# Changing a nanobody against YedF

The target is the sulfurtransferase-like selenium metabolism protein YedF from Heliorestis, possibly a single domain of it: MKKTETMTLPESYTVGSEESITSVETDLVLHKSTIYFLKSDSIGQGSEELGKVLIKSFFYTLAEADQVPGTIILLNRAVLLACEESPVLESLLALEERGTQILSCGTCLDYYKMKEKVVSGKVSNMYTLVELLNSATKVVSL

The starting binder is a nanobody, numbered sequentially along its chain: QVQLQESGGGLVQAGGSLRLSCAASGSLSSNYAMGWYRQAPGKQREFVAISFGTLTKVAGSVKGRFTISRDNAKNTVYLQMNSLEPEDTAVYYCNVMLFLEDYWGQGTQVTVSA

Predicted starting complex, target first:
């Protein structure tokens, strides 16, 4: 309860239009200090085929959720998720539209030769990524 | 099922302009991306532009020359191509991304002569 101090915080509302602004009432949509941290283009350690299905289902579900993270960090093979031909590109664009910042590791993109093929989000560096992880109130690692 | 109808390709001299359009019909959800990819002979298909909601993204190689726009009431996406160069010669494909499936047009040829 945010009795008197706010409950909201969660903060969004809009859907559907335009400029979104948070306010104090309910928790809304964009959790600015929550980070989703992905290290692969699949989920789990088991069947890769299943893991690729799961990552697609995960991002589809996240993009439709009432609350979304303020930042998604993509490291290692996960950088491919933000690039041309990614099966989750529509979901990442939907999250970006809702205000989620999507950051891909630049060294990782160079390794996979995909730096010029990023579509969703932007390229970042390890200094920025570590600072964000250190200041986050919640990190969900997958 | 989704059907895509592309138009607007053709032959143009370097420095010229073309406008491609792609109309989508069929079982469309309210949330989907539309975009353009291209493939030159002997090369891999490459991303050109995409639109989702109010977001547009354009490939770095055509930034400043190509613009994507969309008429949601008509489920139609447009690619305005200015300052065309011979290297832009390719078959241009319309793409609709639904969360579960992607759909592709038949392609329209754009040829830029020197």
């Amino acid at each position: 309860m945010k009795k008197t101090e706010t409950m909201t915080l969660p903060e969004s509302y809009t859907v559907g239009s335009e400029e979104s602004i948070t306010s104090v009432e309910t928790d809304l949509v964009l959790h600015k200090s929550t980070i989703y941290f992905l290290k692969s283009d699949s989920i789990g350690q088991g069947s890769e085929e299943l893991g690729k299905v799961l990552i697609k289902s995960f991002f589809y579900t996240l993009a439709e959720a009432d609350q979304v993270p303020g930042t998604i960090i993509l490291l290692n093979r996960a950088v491919l998720l933000a690039c041309e031909e990614s099966p989750v590109l529509e979901s990442l664009l939907a999250l970006e539209e809702r205000g989620t910042q999507i950051l891909s590791c630049g060294t990782c993109l160079d390794y996979y030769k995909m730096k010029e093929k990023v579509v969703s989000g932007k390229v970042s560096n390890m200094y920025t990524l570590v600072e964000l992880l250190n200041s986050a109130t919640k990190v969900v690692s997958l | 099922q989704v059907q895509l109808q592309e138009s607007g390709g053709g032959l143009v001299q370097a420095g010229g302009s073309l406008r491609l359009s792609c109309a989508a019909s069929g079982s469309l959800s309210s949330n989907y991306a539309m975009g353009w990819y291209r493939q030159a002979p002997g090369k891999q298909r490459e991303f050109v532009a995409i639109s989702f909601g109010t977001l547009t993204k354009v490939a770095g190689s055509v930034k400043g020359r190509f613009t994507i726009s969309r008429d949601n009431a008509k489920n139609t996406v447009y690619l305005q191509m200015n300052s065309l160069e011979p290297e832009d010669t390719a078959v241009y494909y319309c793409n609709v991304m639904l969360f579960l499936e992607d759909y592709w047009g038949q392609g329209t040829q754009v040829t830029v002569s020197a």

All structures and shifts in binding described here are computed, not measured.

## The CDR2 loop

After F52L, in CDR2, the binder is predicted to bind about as before. Neither version settles into a reliable pose, so there are no contacts to compare. The starting sequence remains the baseline, the design on which each change is tried.

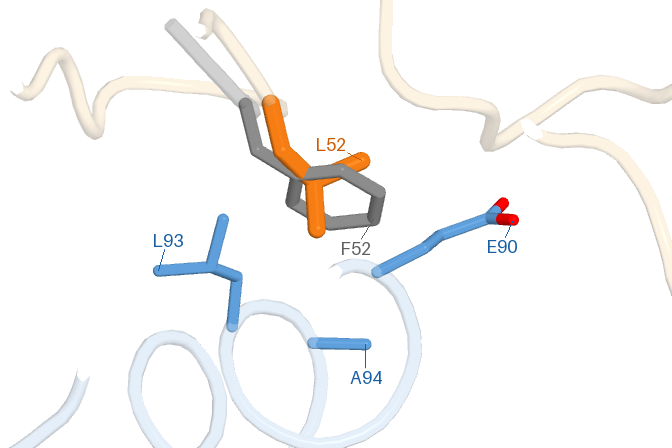
F52L near target E90, L93 and A94, with the old side chain gray, the new one orange and target residues blue. Throughout, dashed lines are the polar contacts of just the one model drawn; only those that persist from model to model count as bonds in the text.

With F52G, predicted binding suffers. The pose is still uncertain, but since leucine is tolerated and glycine is not, this position may need some hydrophobic bulk.

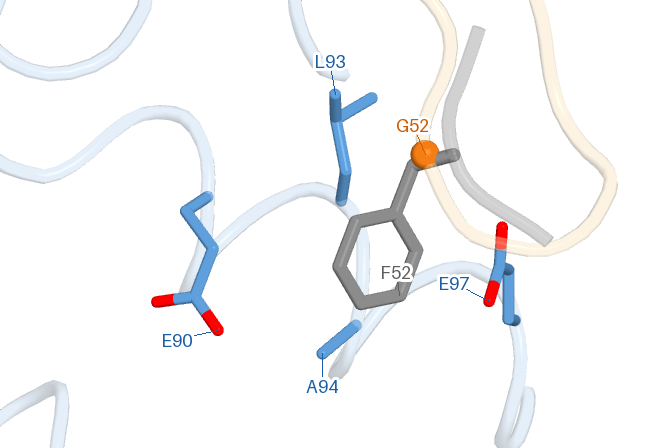
F52G with target E90, L93, A94 and E97.

The expected effect of K57N on affinity is detrimental. This CDR2 change trades a long, positive side chain for a short, neutral one. Without a dependable pose for either version, the cause stays open.

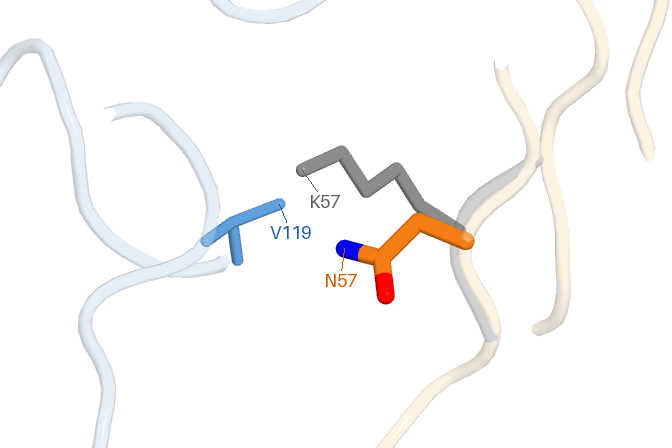
K57N near target V119, with the old binder laid onto the new pose.

## Position 99 in CDR3

I'd call F99G a big winner for predicted binding. The binder now takes a definite pose, with G99 just brushing target Y60 and E90. Glycine has no side chain to contribute, so the gain probably comes from removing an obstructing ring or letting the loop bend more freely. This design becomes the baseline.

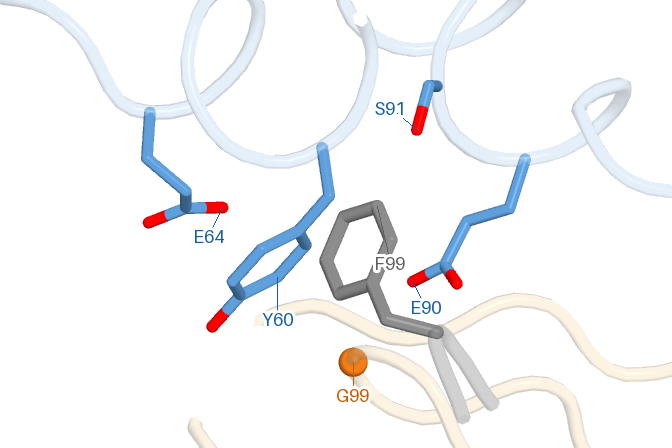
F99G with target Y60, E64, E90 and S91.

G99K weakens modelled binding. Lysine only grazes target Y60 and E90, as glycine does, and forms no salt bridge with the glutamate. Meanwhile, binder L100 loses its packing and backbone hydrogen bond with target K56, and binder F47 loses its backbone hydrogen bond to target E85. Accommodating the side chain seems to shift the binder.

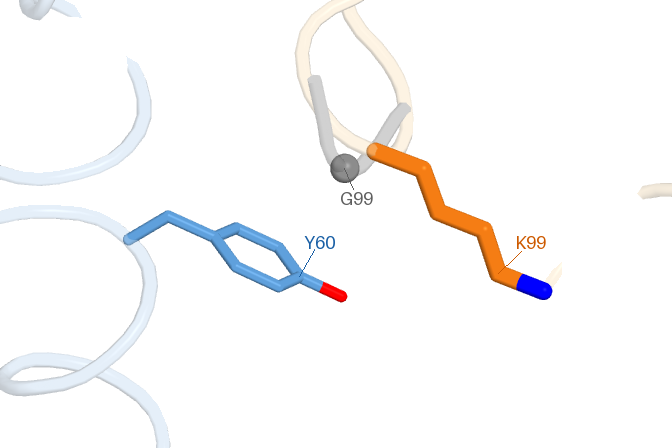
G99K beside target Y60.

## CDR2 and CDR3 along the target's helices

If you make F52W, predicted binding drops sharply. In the baseline, F52 rests against E90, L93 and A94 on a target helix, whereas the tryptophan version has no trustworthy pose. The double ring may be too large for that spot.

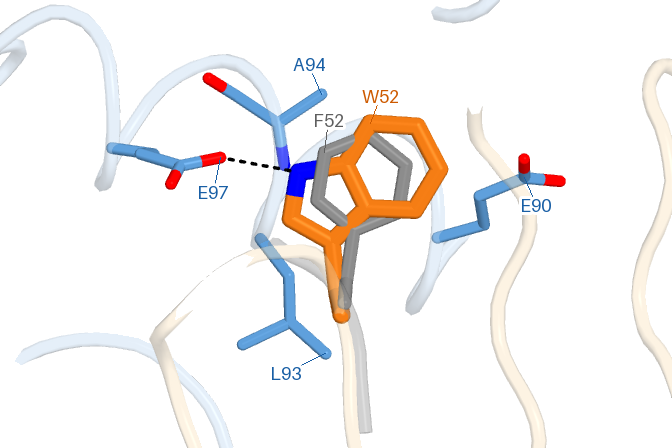
F52W with target E90, L93, A94 and E97.

After I50G, in CDR2, the binder is expected to bind far more loosely. I50 lies against target L93, and with glycine the pose becomes uncertain. Removing the side chain probably leaves a hole in a hydrophobic contact that holds the binder in place.

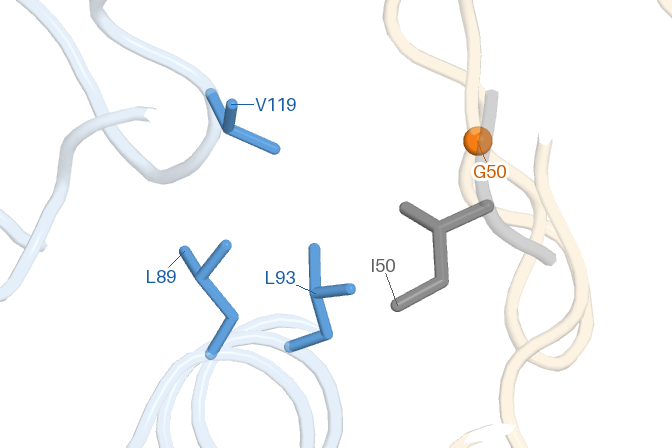
I50G with target L89, L93 and V119.

With L55K, also in CDR2, computed binding suffers badly. Leucine covers target L93, E96 and E97, while lysine keeps only E97 and makes no salt bridge. Binder K57 also loses target L93 and its salt bridge to E96. New contacts, from binder K57 to the backbone of target V118 and from binder M97 to target P87, do not compensate. Despite the nearby acids, covering the target's leucine appears to matter more than adding charge.

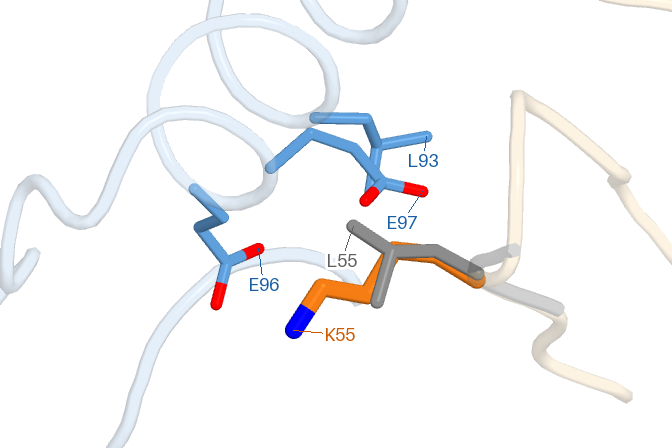
L55K with target L93, E96 and E97.

The expected effect of G99W is strongly detrimental. Glycine's light touch on target Y60 and E90 gives way to an unresolved pose. As with the original phenylalanine, an aromatic ring here seems to obstruct docking.

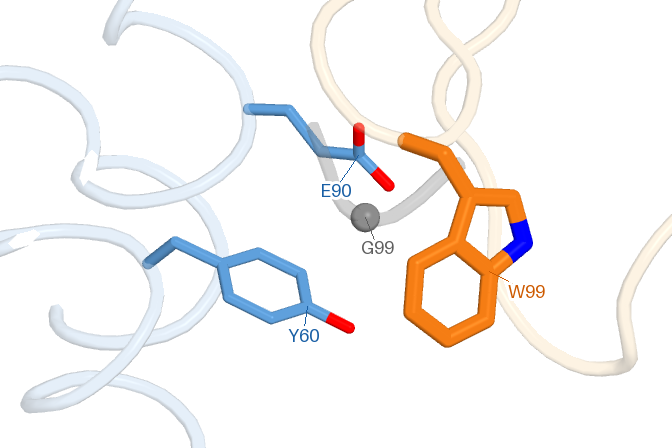
G99W with target Y60 and E90.

I'd call L100A, in CDR3, a loser for predicted binding. Leucine nestles against target K56 and Y60 and makes a backbone hydrogen bond to K56, but alanine merely skims K56. The longer side chain probably both buries surface and positions the backbone. The baseline still carries only F99G.

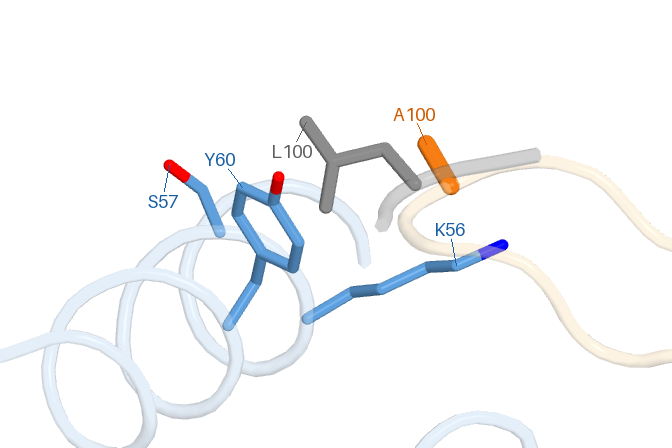
L100A with target K56, S57 and Y60.

## The loops around the target's E90

Y32R, in CDR1, improves modelled binding. Tyrosine hardly reaches target E90, whereas arginine forms a salt bridge with it, and the backbone of binder A33 gains a hydrogen bond to the same glutamate. Binder F52 now also meets target E97, and binder M97 meets target P87. Binder K57 gives up target L93 and its salt bridge to E96, but securing E90 apparently outweighs that. Y32R joins the baseline.

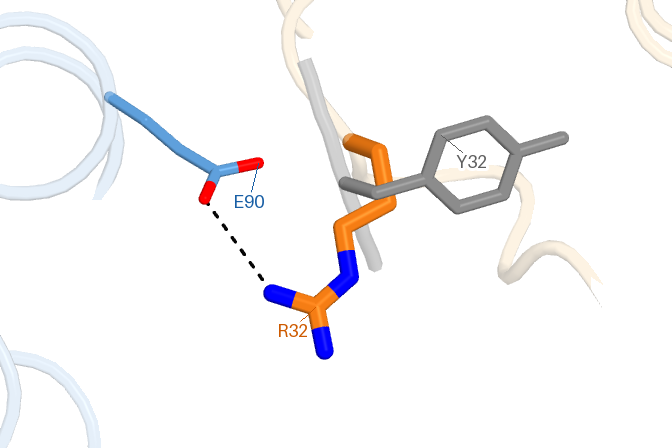
Y32R beside target E90.

If you make F52Y, predicted binding goes up. Tyrosine lies on the same target residues as phenylalanine: E90, L93, A94 and E97. The gains appear elsewhere. Framework Y37 hydrogen-bonds to the backbone of target E85, the backbone of framework F47 bonds to target E84, and binder K57 returns to target L93. The added hydroxyl shows no bond to the target, so it may help by subtly reseating the binder. The baseline is now Y32R/F52Y/F99G.

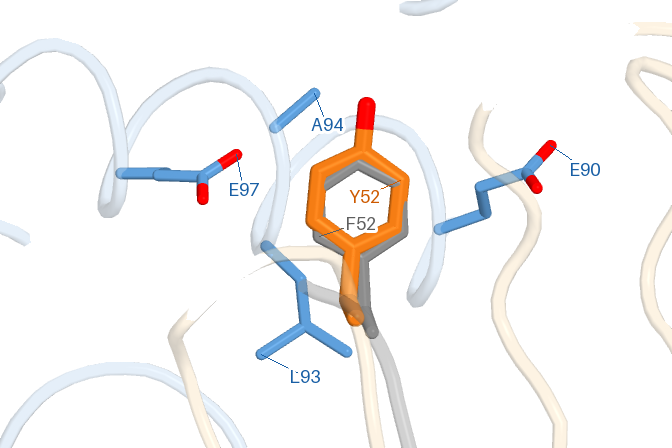
F52Y with target E90, L93, A94 and E97.

After M97L, in CDR3, the binder is predicted to bind more loosely. Methionine spans target P87, L89 and E90, while leucine keeps L89 and E90 but misses P87. Both are hydrophobic, so methionine's longer, unbranched shape is the probable advantage.

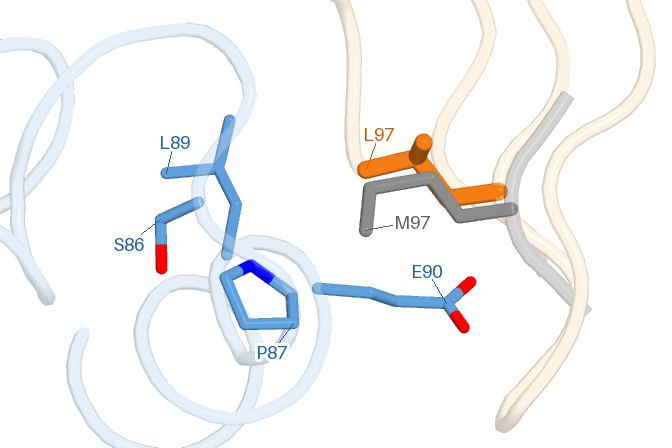
M97L with target S86, P87, L89 and E90.

With N31I, in CDR1, computed binding suffers greatly. Asparagine is only in glancing contact with target E90 and E97, and isoleucine makes no lasting contact at all. Binder R32 switches its salt bridge from target E90 to E64, and the hydrogen bonds from binder A33 to target E90 and binder Y37 to target E85 vanish. N31 may therefore matter mainly by shaping the loop that presents R32.

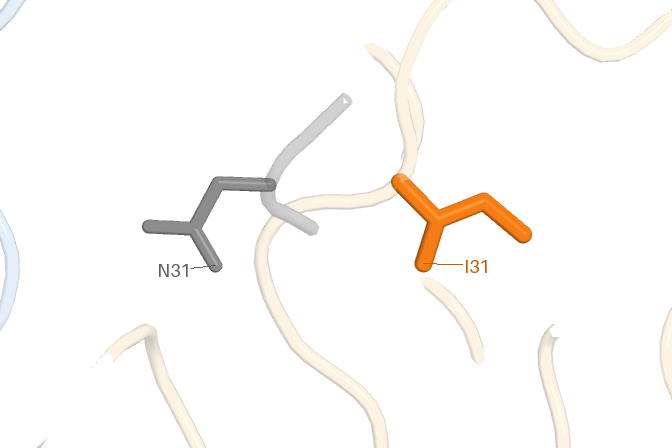
N31I, with the old binder laid onto the new pose and no target residue close enough to draw.

The expected effect of G99I is strongly detrimental. In this baseline, the G99 backbone hydrogen-bonds to target E90. Isoleucine exchanges that bond for packing on target Y60, while binder Y37, F47 and M97 lose their respective links to target E85, E84 and P87. Aromatic, charged and aliphatic residues all fare worse than glycine here, which suggests a need for space or backbone freedom.

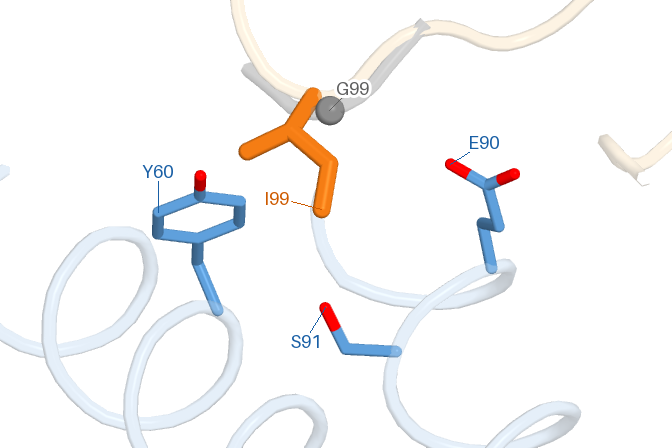
G99I with target Y60, E90 and S91.

## CDR2 beside the target's E97

I'd call G53L a heavy loser for predicted binding. Leucine presses on target E97, which glycine only brushes, but binder T54 loses its backbone hydrogen bond to that residue. Farther away, binder Y37 loses its bond to target E85, and the backbone bond of binder F47 moves from target E84 to E85. Glycine probably permits a turn that leucine distorts.

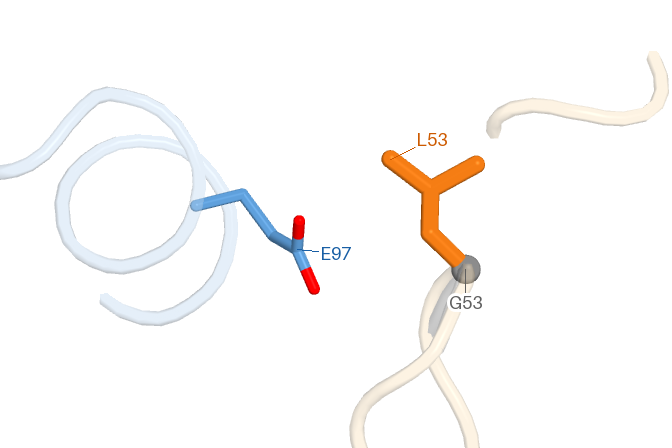
G53L beside target E97, with the old binder laid onto the new pose.

T54S has essentially no effect on modelled binding. Serine, like threonine, hydrogen-bonds to target E97 through both backbone and side chain, so threonine's methyl group seems dispensable. The baseline keeps T54.

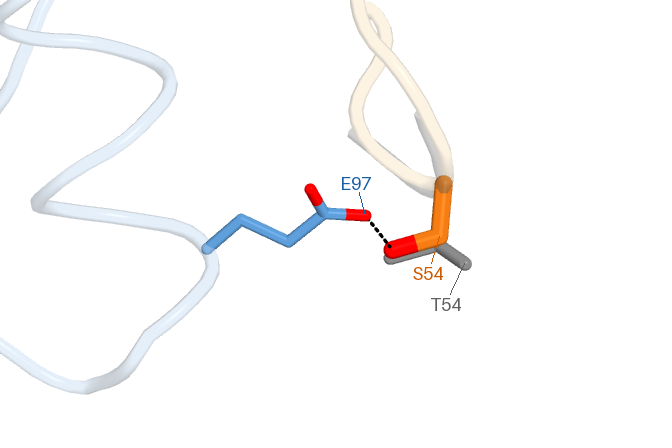
T54S beside target E97.

## What the target wants

The best design overall carries Y32R/F52Y/F99G. It has a confidently modelled interface and is predicted to bind far better than the start.

Its sequence is: QVQLQESGGGLVQAGGSLRLSCAASGSLSSNRAMGWYRQAPGKQREFVAISYGTLTKVAGSVKGRFTISRDNAKNTVYLQMNSLEPEDTAVYYCNVMLGLEDYWGQGTQVTVSA

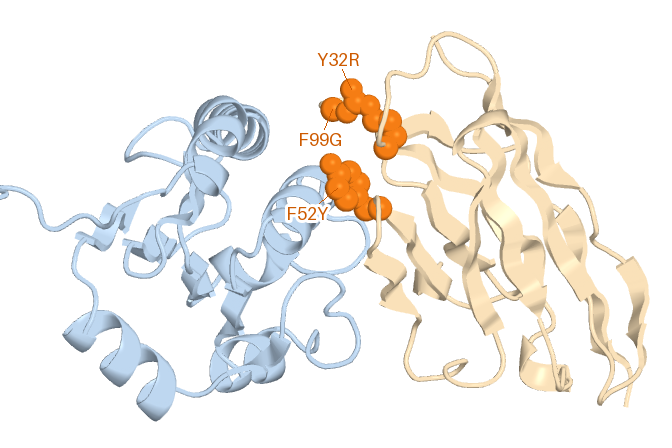
The final complex, with the target pale blue, the binder pale orange and side chains that differ from the start as orange spheres.

The predictions favor a binder that surrounds target E90 with polar partners: a salt bridge from R32 and backbone hydrogen bonds from A33 and G99. Beside these, they favor hydrophobic cover for target L93 from binder I50 and L55, and a single aromatic ring at binder position 52, preferably tyrosine. In CDR3, they favor methionine at 97 to reach target P87 and leucine at 100 against target K56 and Y60.

At the edges, a small hydroxyl side chain at binder position 54 suits target E97, and binder K57 pairs with target E96. Framework Y37, R45 and F47 hold the target's E84 and E85 loop in the model, though no round changes them.

The predictions argue against replacing the binder's glycines at 53 and 99 with bulky residues, putting tryptophan at 52 or isoleucine at 31, and trimming the hydrophobic side chains at 50 and 100. Nearby acids are not reason enough to add lysine at 55 or 99. Positive charge is favored where it forms a salt bridge and leaves the hydrophobic contacts largely in place.